# An antibody against a winged helix-turn-helix domain

Our target is a winged helix-turn-helix domain-containing protein from Halobacteria: MSRKPARWMCTLDERILEHLSEDPWSTPKYMSRAIKLTASRGRVEERCLMLSQVGLIAPIFNDSNMYEITGEGEEYLDGELDAENRPRPSPRARQDR

Our starting binder is an antibody Fv, with heavy and light variable domains: VH: EVQLQESGPSLVKPSQTLSLTCSVTGDSITNRAWSWIRKFPGNKLEYMGYISIPGIPQYHPSLKSRISITRDTSKNQHYLQLSSVTTEDTATYYCANTRLDYWGEGTLVTVSA VL: DIVLTQSPATLSVTPGDSVSLSCRASQSVSDYLHWYQQKSHESPRLLIKYISLRESGIPSRFSGSGSGTDFTLSINSVETEDFGMYFCQQRSNFQFTFGGGTKLEIK

Backbone model:
């Protein structure tokens, strides 16, 4: 099945989701080294925050920098979830709310 | 398609080290995390640990003092070593990817004097 | 450590029956509860991931439900190929835990 990305998503988001589907607990530091697409640790961290806001990945506990993929993230990878028709992430909507 | 095959001795004496190899075909082992699981007589499964995509192992706390999981990317193999075995380590040993959707056939290892 | 308790230990049924297998966690595992089948002389096979998502190729007679600490695998109209062991499994805090299993056998 073809995946159904949202307009806010980029290629790095796909690589992050794919990595977390194969390696159950990983950090932006690990992923920036392991993913074939060149991306800084900070860039990966930014995308993880956005993916987490919309529920495709989750930190293993509050304030953790270690993430795991969720069931919705797996549905997205399988082409069963339409990411465009969901609330968009906000780059500044971190942790306060 | 990813395929996995365990190999190693089927009989190990108490106090020795159990050593198993998992041979992977159909993908590079650097693309996935790899796990070892065992099934005891009586059909009880125990997750033993895994080696991550970057090559860093994580182990079940009850085994941490005697388990080692390693890999050789040039041979596309990963390995289990379990030291100081007893008869309670008799089990069928499986390798799998860490998603646990690809499994090897399993290999029975008997620990007996 | 999280303990997964499966019940019953053995379930004897006739093909065509519908059954439910229980898995209870000692603490919440959120969505990270999965189900495996192991037939005699075969390796375990993933059936259901994340409580209720069927793995590709798994018949629709298998379904999963539950939340928090109580989870159920349902098999609607058991077929002869379904007999074997069923395990629930969770992953949390760097640990993977299997339940003790339920043996589904012919009556």
């Amino acid at each position: 099945m073809s995946r159904k990305p949202a307009r806010w998503m980029c290629t790095l988001d796909e690589r992050i989701l794919e990595h977390l589907s194969e390696d159950p607990w990983s950090t932006p530091k690990y992923m920036s080294r392991a993913i074939k697409l060149t991306a800084s640790r900070g860039r990966v961290e930014e995308r993880c925050l956005m993916l987490s806001q919309v529920g495709l990945i989750a930190p293993i506990f509050n304030d953790s920098n270690m993430y795991e993929i969720t069931g919705e993230g797996e549905e997205y990878l399988d082409g069963e979830l339409d990411a465009e028709n969901r609330p968009r992430p906000s780059p500044r909507a971190r942790q306060d709310r | 398609e990813v395929q996995l095959q365990e190999s190693g001795p089927s009989l190990v004496k108490p106090s020795q080290t159990l050593s198993l190899t998992c041979s992977v075909t159909g993908d590079s082992i650097t693309n996935r995390a790899w796990s070892w699981i065992r099934k005891f007589p009586g059909n009880k499964l125990e997750y033993m640990g895994y080696i991550s995509i970057p090559g860093i192992p994580q182990y079940h706390p009850s085994l941490k003092s005697r388990i080692s999981i390693t890999r050789d990317t040039s041979k596309n193999q990963h390995y289990l070593q379990l030291s100081s075995v007893t008869t309670e380590d008799t089990a069928t040993y499986y390798c799998a990817n860490t998603r646990l959707d690809y499994w090897g056939e399993g290999t029975l290892v008997t620990v007996s004097a | 450590d999280i303990v997964l308790t499966q019940s019953p230990a053995t379930l004897s049924v006739t093909p065509g029956d519908s059954v439910s297998l229980s898995c209870r966690a000692s603490q919440s595992v959120s969505d990270y509860l999965h189900w495996y089948q192991q037939k005699s002389h075969e390796s375990p096979r993933l059936l259901i991931k994340y409580i209720s998502l069927r793995e590709s190729g798994i018949p629709s007679r298998f379904s999963g439900s539950g939340s928090g600490t109580d989870f159920t695998l349902s098999i609607n109209s058991v077929e002869t190929e379904d007999f074997g062991m069923y395990f629930c499994q969770q992953r949390s805090n760097f640990q993977f835990t299997f339940g003790g299993g339920t043996k589904l056998e012919i009556k």

The heavy chain faces the target from His19 to Lys36, including the loop with Pro24 and Trp25. The light chain shares that loop and extends over the target's Glu68 strand and an acidic helix carrying Glu74, Glu75 and Asp78.

Numbering runs sequentially along each chain, following no antibody scheme. Binder residues are labelled heavy or light; all others are the target's. Every structure and binding change here is computed rather than measured.

## Around the acidic helix

We begin with threonine in place of heavy Ser52, glutamine in place of heavy Arg99 and leucine in place of light Phe94. The serine grazes Asp23 and Tyr30, the arginine touches Ser21 and Glu22 and pairs with Glu74, and the phenylalanine rests on Trp25, Ile60 and Met66.

The predicted interaction suffers badly. This mutant has no reliable pose, so we can only suspect the lost positive charge. We keep the starting design.

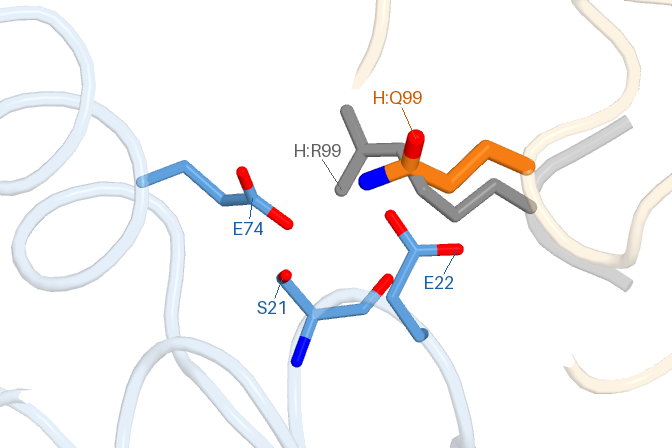
Glutamine in place of heavy Arg99, overlaid on the earlier pose near Ser21, Glu22 and Glu74, with old side chains gray, new ones orange and target residues blue. Only one of the repeated predictions is pictured each time, with dashes for its possible hydrogen bonds; only those that persist from model to model count as bonds in the text.

Now take arginine in place of light Leu53, which lies against Gly71 and Glu75, and methionine in place of light Phe94.

With these edits, the binder is predicted to grip far better. Methionine keeps the phenylalanine's partners, while arginine forms salt bridges with Asp78 and Glu80. Matching that acidic patch probably helps, though neither edit is isolated. This becomes the running best.

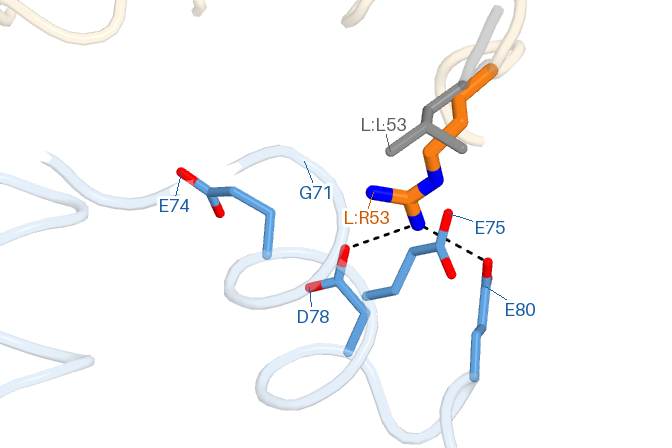
Arginine in place of light Leu53, with Gly71, Glu74, Glu75, Asp78 and Glu80.

Next comes lysine in place of heavy Arg99, the partner of Glu74, with arginine in place of light Ser30, which has no steady contact.

When these enter the running best, predicted binding improves. Lysine keeps the Glu74 salt bridge and hydrogen-bonds to Ser21, and light Arg30 pairs with Glu68, plausibly a useful extra attraction. Both edits carry forward.

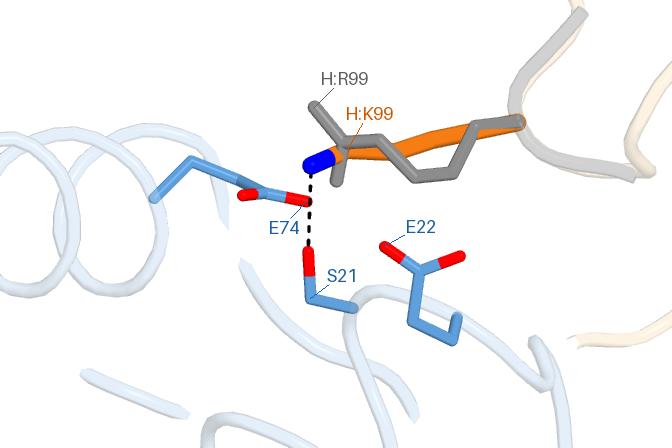
Lysine in place of heavy Arg99, with Ser21, Glu22 and Glu74.

Consider phenylalanine in place of light Tyr32, which hydrogen-bonds to Glu68, and lysine in place of light Arg53, which bridges Asp78 and Glu80.

Put simply, this mutant is expected to stick less tightly. Phenylalanine touches Glu68 and Thr70 but lacks the bonding hydroxyl, and lysine pairs only with Glu80. Either loss could matter, and we keep neither edit.

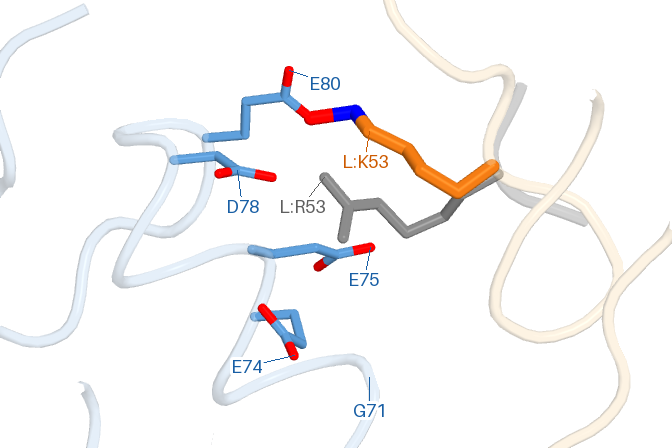
Lysine in place of light Arg53, with Glu75, Asp78 and Glu80.

What about leucine in place of light Arg53, with aspartate in place of light Ser92, which brushes Trp25 and Glu68?

Predicted affinity falls sharply against the running best. Leucine gives up the salt bridges, and aspartate puts negative charge beside Glu68, where repulsion is likely. The running best stands.

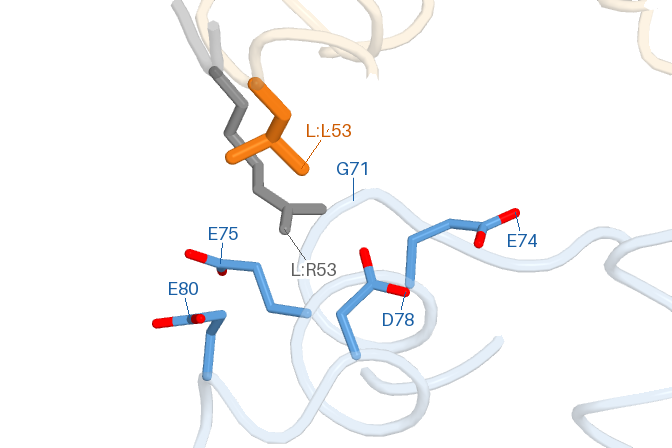
Leucine in place of light Arg53, with Gly71, Glu75, Asp78 and Glu80.

## The Tyr30 helix and the acidic side

Here we have leucine in place of heavy Pro54 and glutamate in place of heavy Ile56, where both old residues touch Tyr30. With them comes glutamate in place of light Asp31, which grazes Gly71.

This mutant outperforms the running best in the prediction. Heavy Leu54 lies along Tyr30, Arg33 and Ala34, its backbone hydrogen-bonding to Tyr30. Heavy Glu56 pairs with Arg33, and light Glu31 reaches Thr70 and bonds to the Gly71 backbone. Reach and charge matching may both contribute, and all three edits stay.

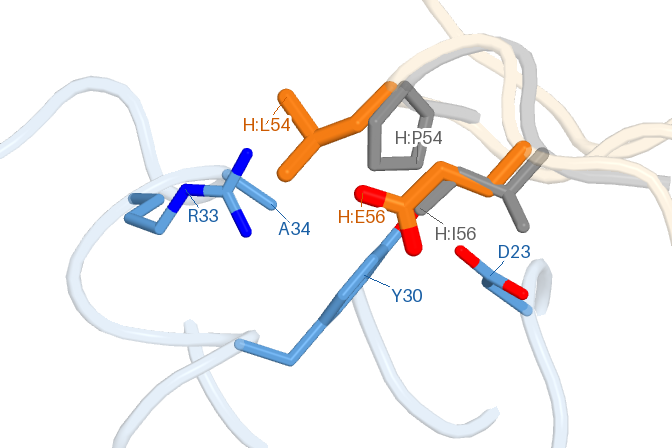
Leucine in place of heavy Pro54 and glutamate in place of heavy Ile56, with Tyr30, Arg33 and Ala34.

Then come asparagine in place of heavy Lys99, threonine in place of light Glu31 and tyrosine in place of light Arg53. The lysine holds Ser21 and Glu74, the glutamate Thr70 and Gly71, and the arginine now bridges Glu75, Asp78 and Glu80.

The modelled interaction suffers greatly. Asparagine bonds only to Ser21, threonine loses steady contact, and tyrosine merely rests on Gly71 and Glu75. Neutral side chains probably serve these carboxylates poorly, and we drop the mutant.

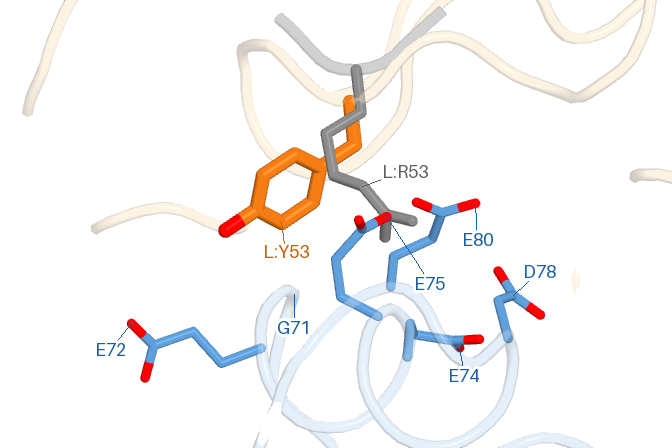
Tyrosine in place of light Arg53, with Gly71, Glu75, Asp78 and Glu80.

Now we put arginine in place of heavy Lys99 and leucine in place of light Arg53, changing both of those salt-bridging residues.

The binder is predicted to grip worse. Heavy Arg99 still pairs with Glu74, but light Leu53 cannot pair with any acid, making it the likelier cause. We leave both behind.

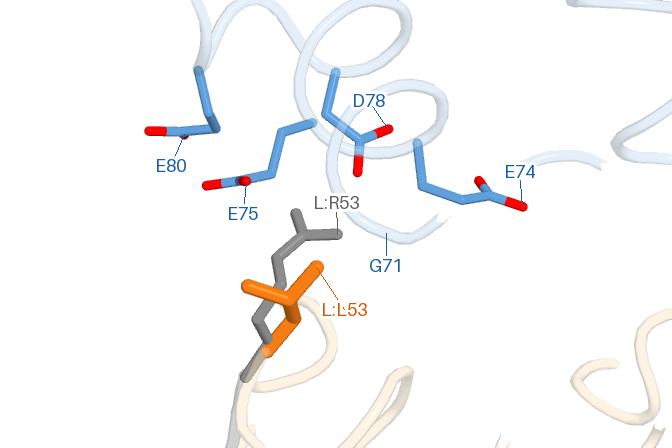
Leucine in place of light Arg53, with Gly71, Glu75, Asp78 and Glu80.

## The Pro24 loop and the Glu68 strand

Take aspartate in place of heavy Asn31, which hydrogen-bonds to Lys36, and aspartate in place of heavy Thr98, which touches Pro24.

Once these are introduced, computed binding declines. Heavy Asp31 only skims Lys36 and Glu22, while heavy Asp98 presses against Glu22 and Pro24. Extra acid near Glu22 is probably unwelcome, and neither edit stays.

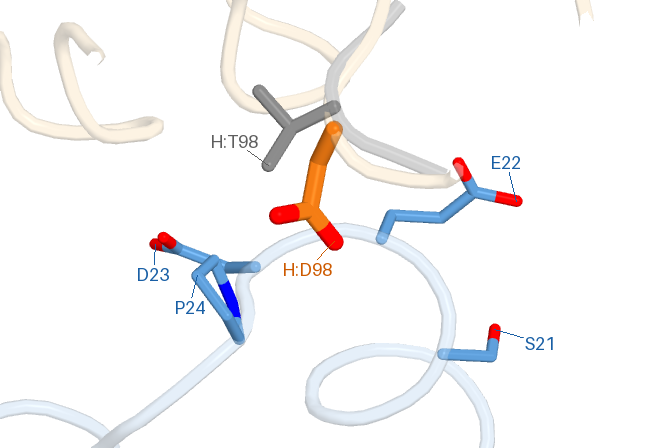
Aspartate in place of heavy Thr98, with Glu22, Asp23 and Pro24.

Next is lysine in place of light Glu31, by Thr70 and Gly71, with proline in place of light Phe96, which covers Pro24 and Trp25.

In short, the mutant is expected to stick less tightly. Lysine gains a salt bridge with Glu72, but light Lys49 loses its own with Asp78, and proline touches only Trp25. The new charge pair apparently cannot offset the losses, so we move on unchanged.

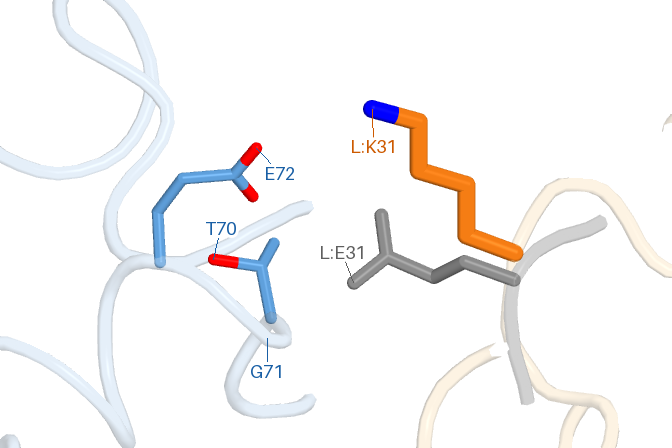
Lysine in place of light Glu31, with Thr70, Gly71 and Glu72.

Consider leucine in place of heavy Ala33, which sits against Asp23, and phenylalanine in place of light Tyr32, the hydrogen-bond partner of Glu68.

Predicted affinity drops steeply. Both keep their neighbors, but the Glu68 hydrogen bond goes, as do heavy-chain bonds to Lys36 and Ser21. Leucine's bulk may be nudging that chain aside. We discard this mutant.

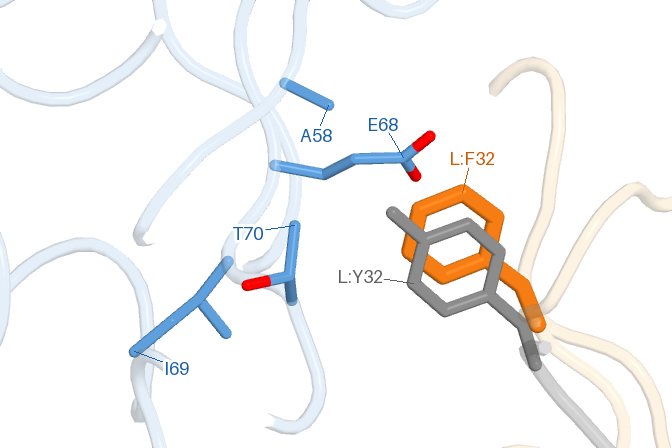
Phenylalanine in place of light Tyr32, with Glu68 and Thr70.

Now comes leucine in place of light Tyr32 and glycine in place of light Phe96, changing the rings that meet Glu68 and the Pro24 loop.

The mutant badly underperforms the running best in the model. Leucine touches Glu68 without bonding, glycine makes no lasting contact, and heavy Lys99 loses its Glu74 salt bridge. Removing both rings may unsettle the fit, and neither edit is kept.

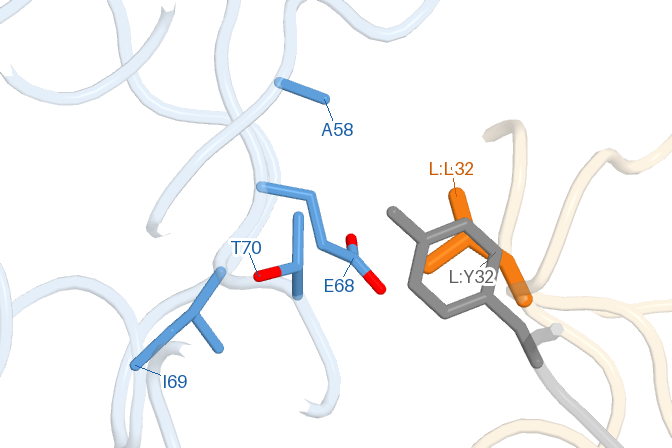
Leucine in place of light Tyr32, with Glu68 and Thr70.

We turn to isoleucine in place of heavy Glu56, the partner of Arg33, and tyrosine in place of light Arg91, which lies against Trp25.

The predicted interaction suffers. Tyrosine still meets Trp25, while isoleucine trades the salt bridge for contact with Tyr30, probably a poor exchange. The running best remains.

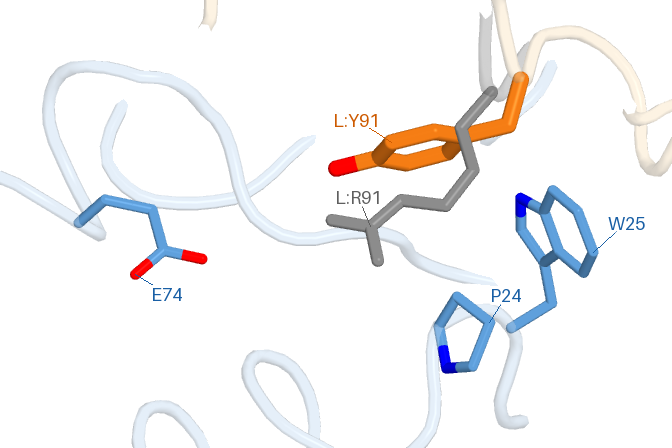
Tyrosine in place of light Arg91, with Pro24, Trp25 and Glu74.

Here we have glutamine in place of heavy Lys99, tyrosine in place of light Arg30 and aspartate in place of light Gln95. The old residues pair with Glu74, pair with Glu68 and graze Trp25, respectively.

This binder is predicted to grip far worse. Glutamine meets Ser21 and Pro24, tyrosine moves to Asn62, and aspartate finds no steady partner. The lost salt bridges are the likely cost, and we set it aside.

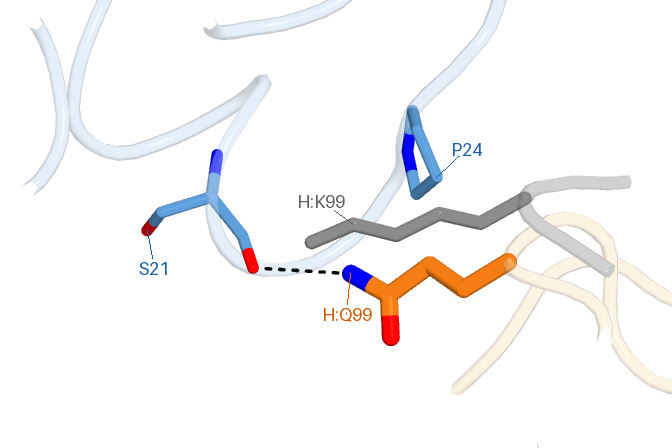
Glutamine in place of heavy Lys99, with the old binder overlaid on the new pose near Ser21 and Pro24.

## Around Trp25 and Tyr30

Take phenylalanine in place of heavy Tyr50, which rests on Pro24 and Trp25, and phenylalanine in place of heavy Leu54, along the Tyr30 helix.

With these introduced, modelled binding declines sharply. Heavy Phe50 hardly reaches Trp25. Heavy Phe54 keeps the leucine's neighbors but loses the backbone bond to Tyr30, and heavy Ile53 loses its bond to Asp23. The binder's loop may have shifted, and we keep neither edit.

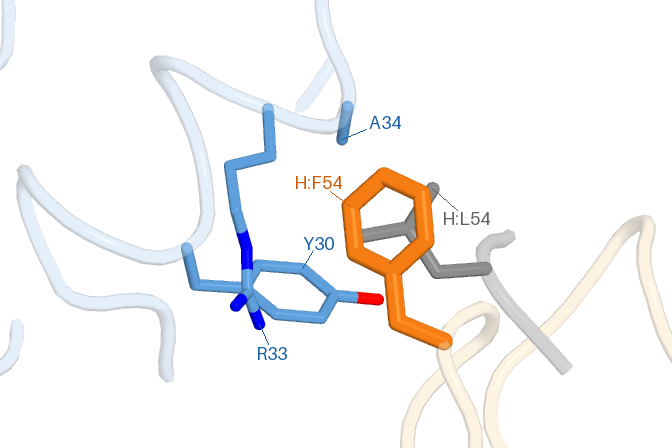
Phenylalanine in place of heavy Leu54, with Tyr30, Arg33 and Ala34.

Next is glycine in place of heavy Ala33, beside Asp23, again with phenylalanine in place of heavy Tyr50.

Simply put, we get a binder predicted to stick less tightly. Glycine gains a backbone hydrogen bond with Glu22, but phenylalanine holds Trp25 without Pro24. The tyrosine hydroxyl may help seat the ring, though the contacts don't show how. Neither edit carries forward.

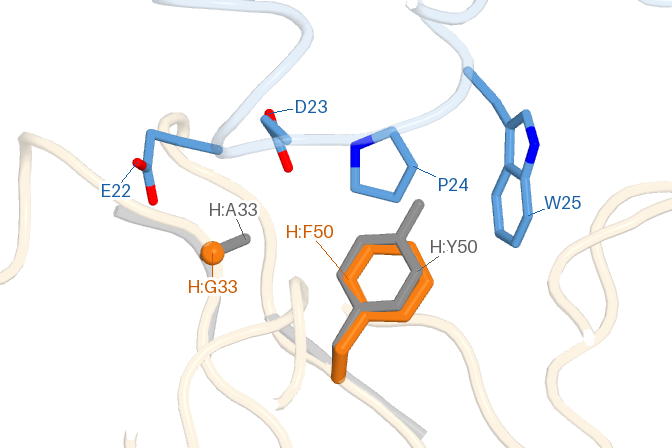
Phenylalanine in place of heavy Tyr50 and glycine in place of heavy Ala33, with Glu22, Asp23, Pro24 and Trp25.

Consider lysine in place of heavy Arg32, which pairs with Glu22, and histidine in place of light Phe96, on Pro24 and Trp25.

Predicted affinity is roughly maintained. Lysine touches Glu22 without a salt bridge, and histidine touches only Trp25, suggesting some tolerance for similar side chains here. The running best stays.

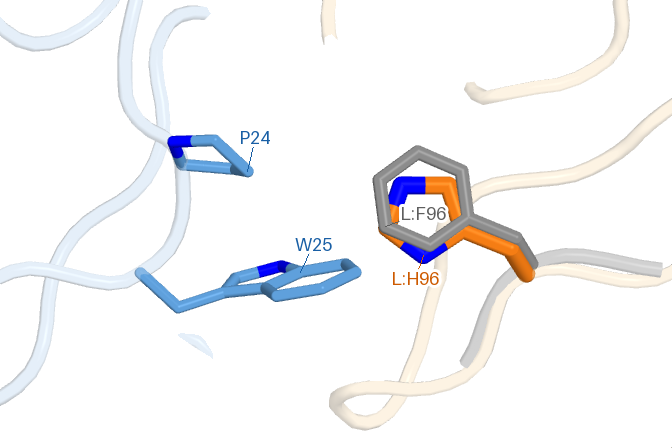
Histidine in place of light Phe96, with Pro24 and Trp25.

## What the target wants

The overall best, predicted to bind far better than the start, carries heavy Leu54, Glu56 and Lys99 with light Arg30, Glu31, Arg53 and Met94: VH: EVQLQESGPSLVKPSQTLSLTCSVTGDSITNRAWSWIRKFPGNKLEYMGYISILGEPQYHPSLKSRISITRDTSKNQHYLQLSSVTTEDTATYYCANTKLDYWGEGTLVTVSA VL: DIVLTQSPATLSVTPGDSVSLSCRASQSVREYLHWYQQKSHESPRLLIKYISRRESGIPSRFSGSGSGTDFTLSINSVETEDFGMYFCQQRSNMQFTFGGGTKLEIK

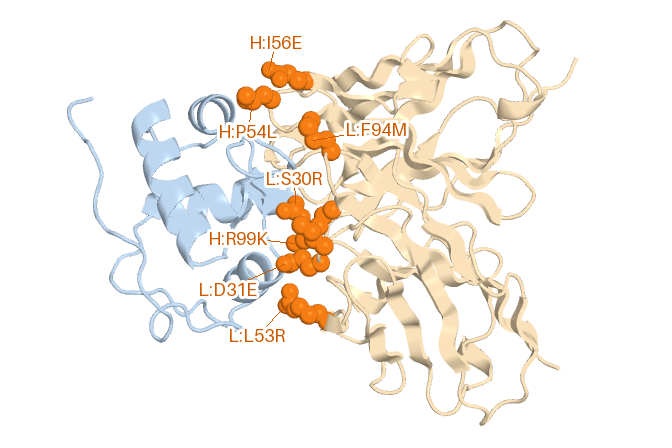
The final complex, with the target pale blue, the binder pale orange and side chains changed from the start as orange spheres.

Because edits came in groups, individual credit remains an inference. The predictions favor positive charge facing the target's acids: arginine at light 53 for Glu75, Asp78 and Glu80, a basic residue at heavy 99 for Glu74, and arginine at light 30 for Glu68, beside the hydroxyl of light Tyr32. Along the Tyr30 helix, they favor leucine at heavy 54 and an acid at heavy 56 facing Arg33. Around Trp25, they favor heavy Tyr50, light Met94 and a ring at light 96.

They disfavor neutralizing light 53 or heavy 99, adding aspartates against Glu22 or Glu68, removing the hydroxyl of light Tyr32 or heavy Tyr50, and replacing the small heavy Ala33 with leucine or glycine.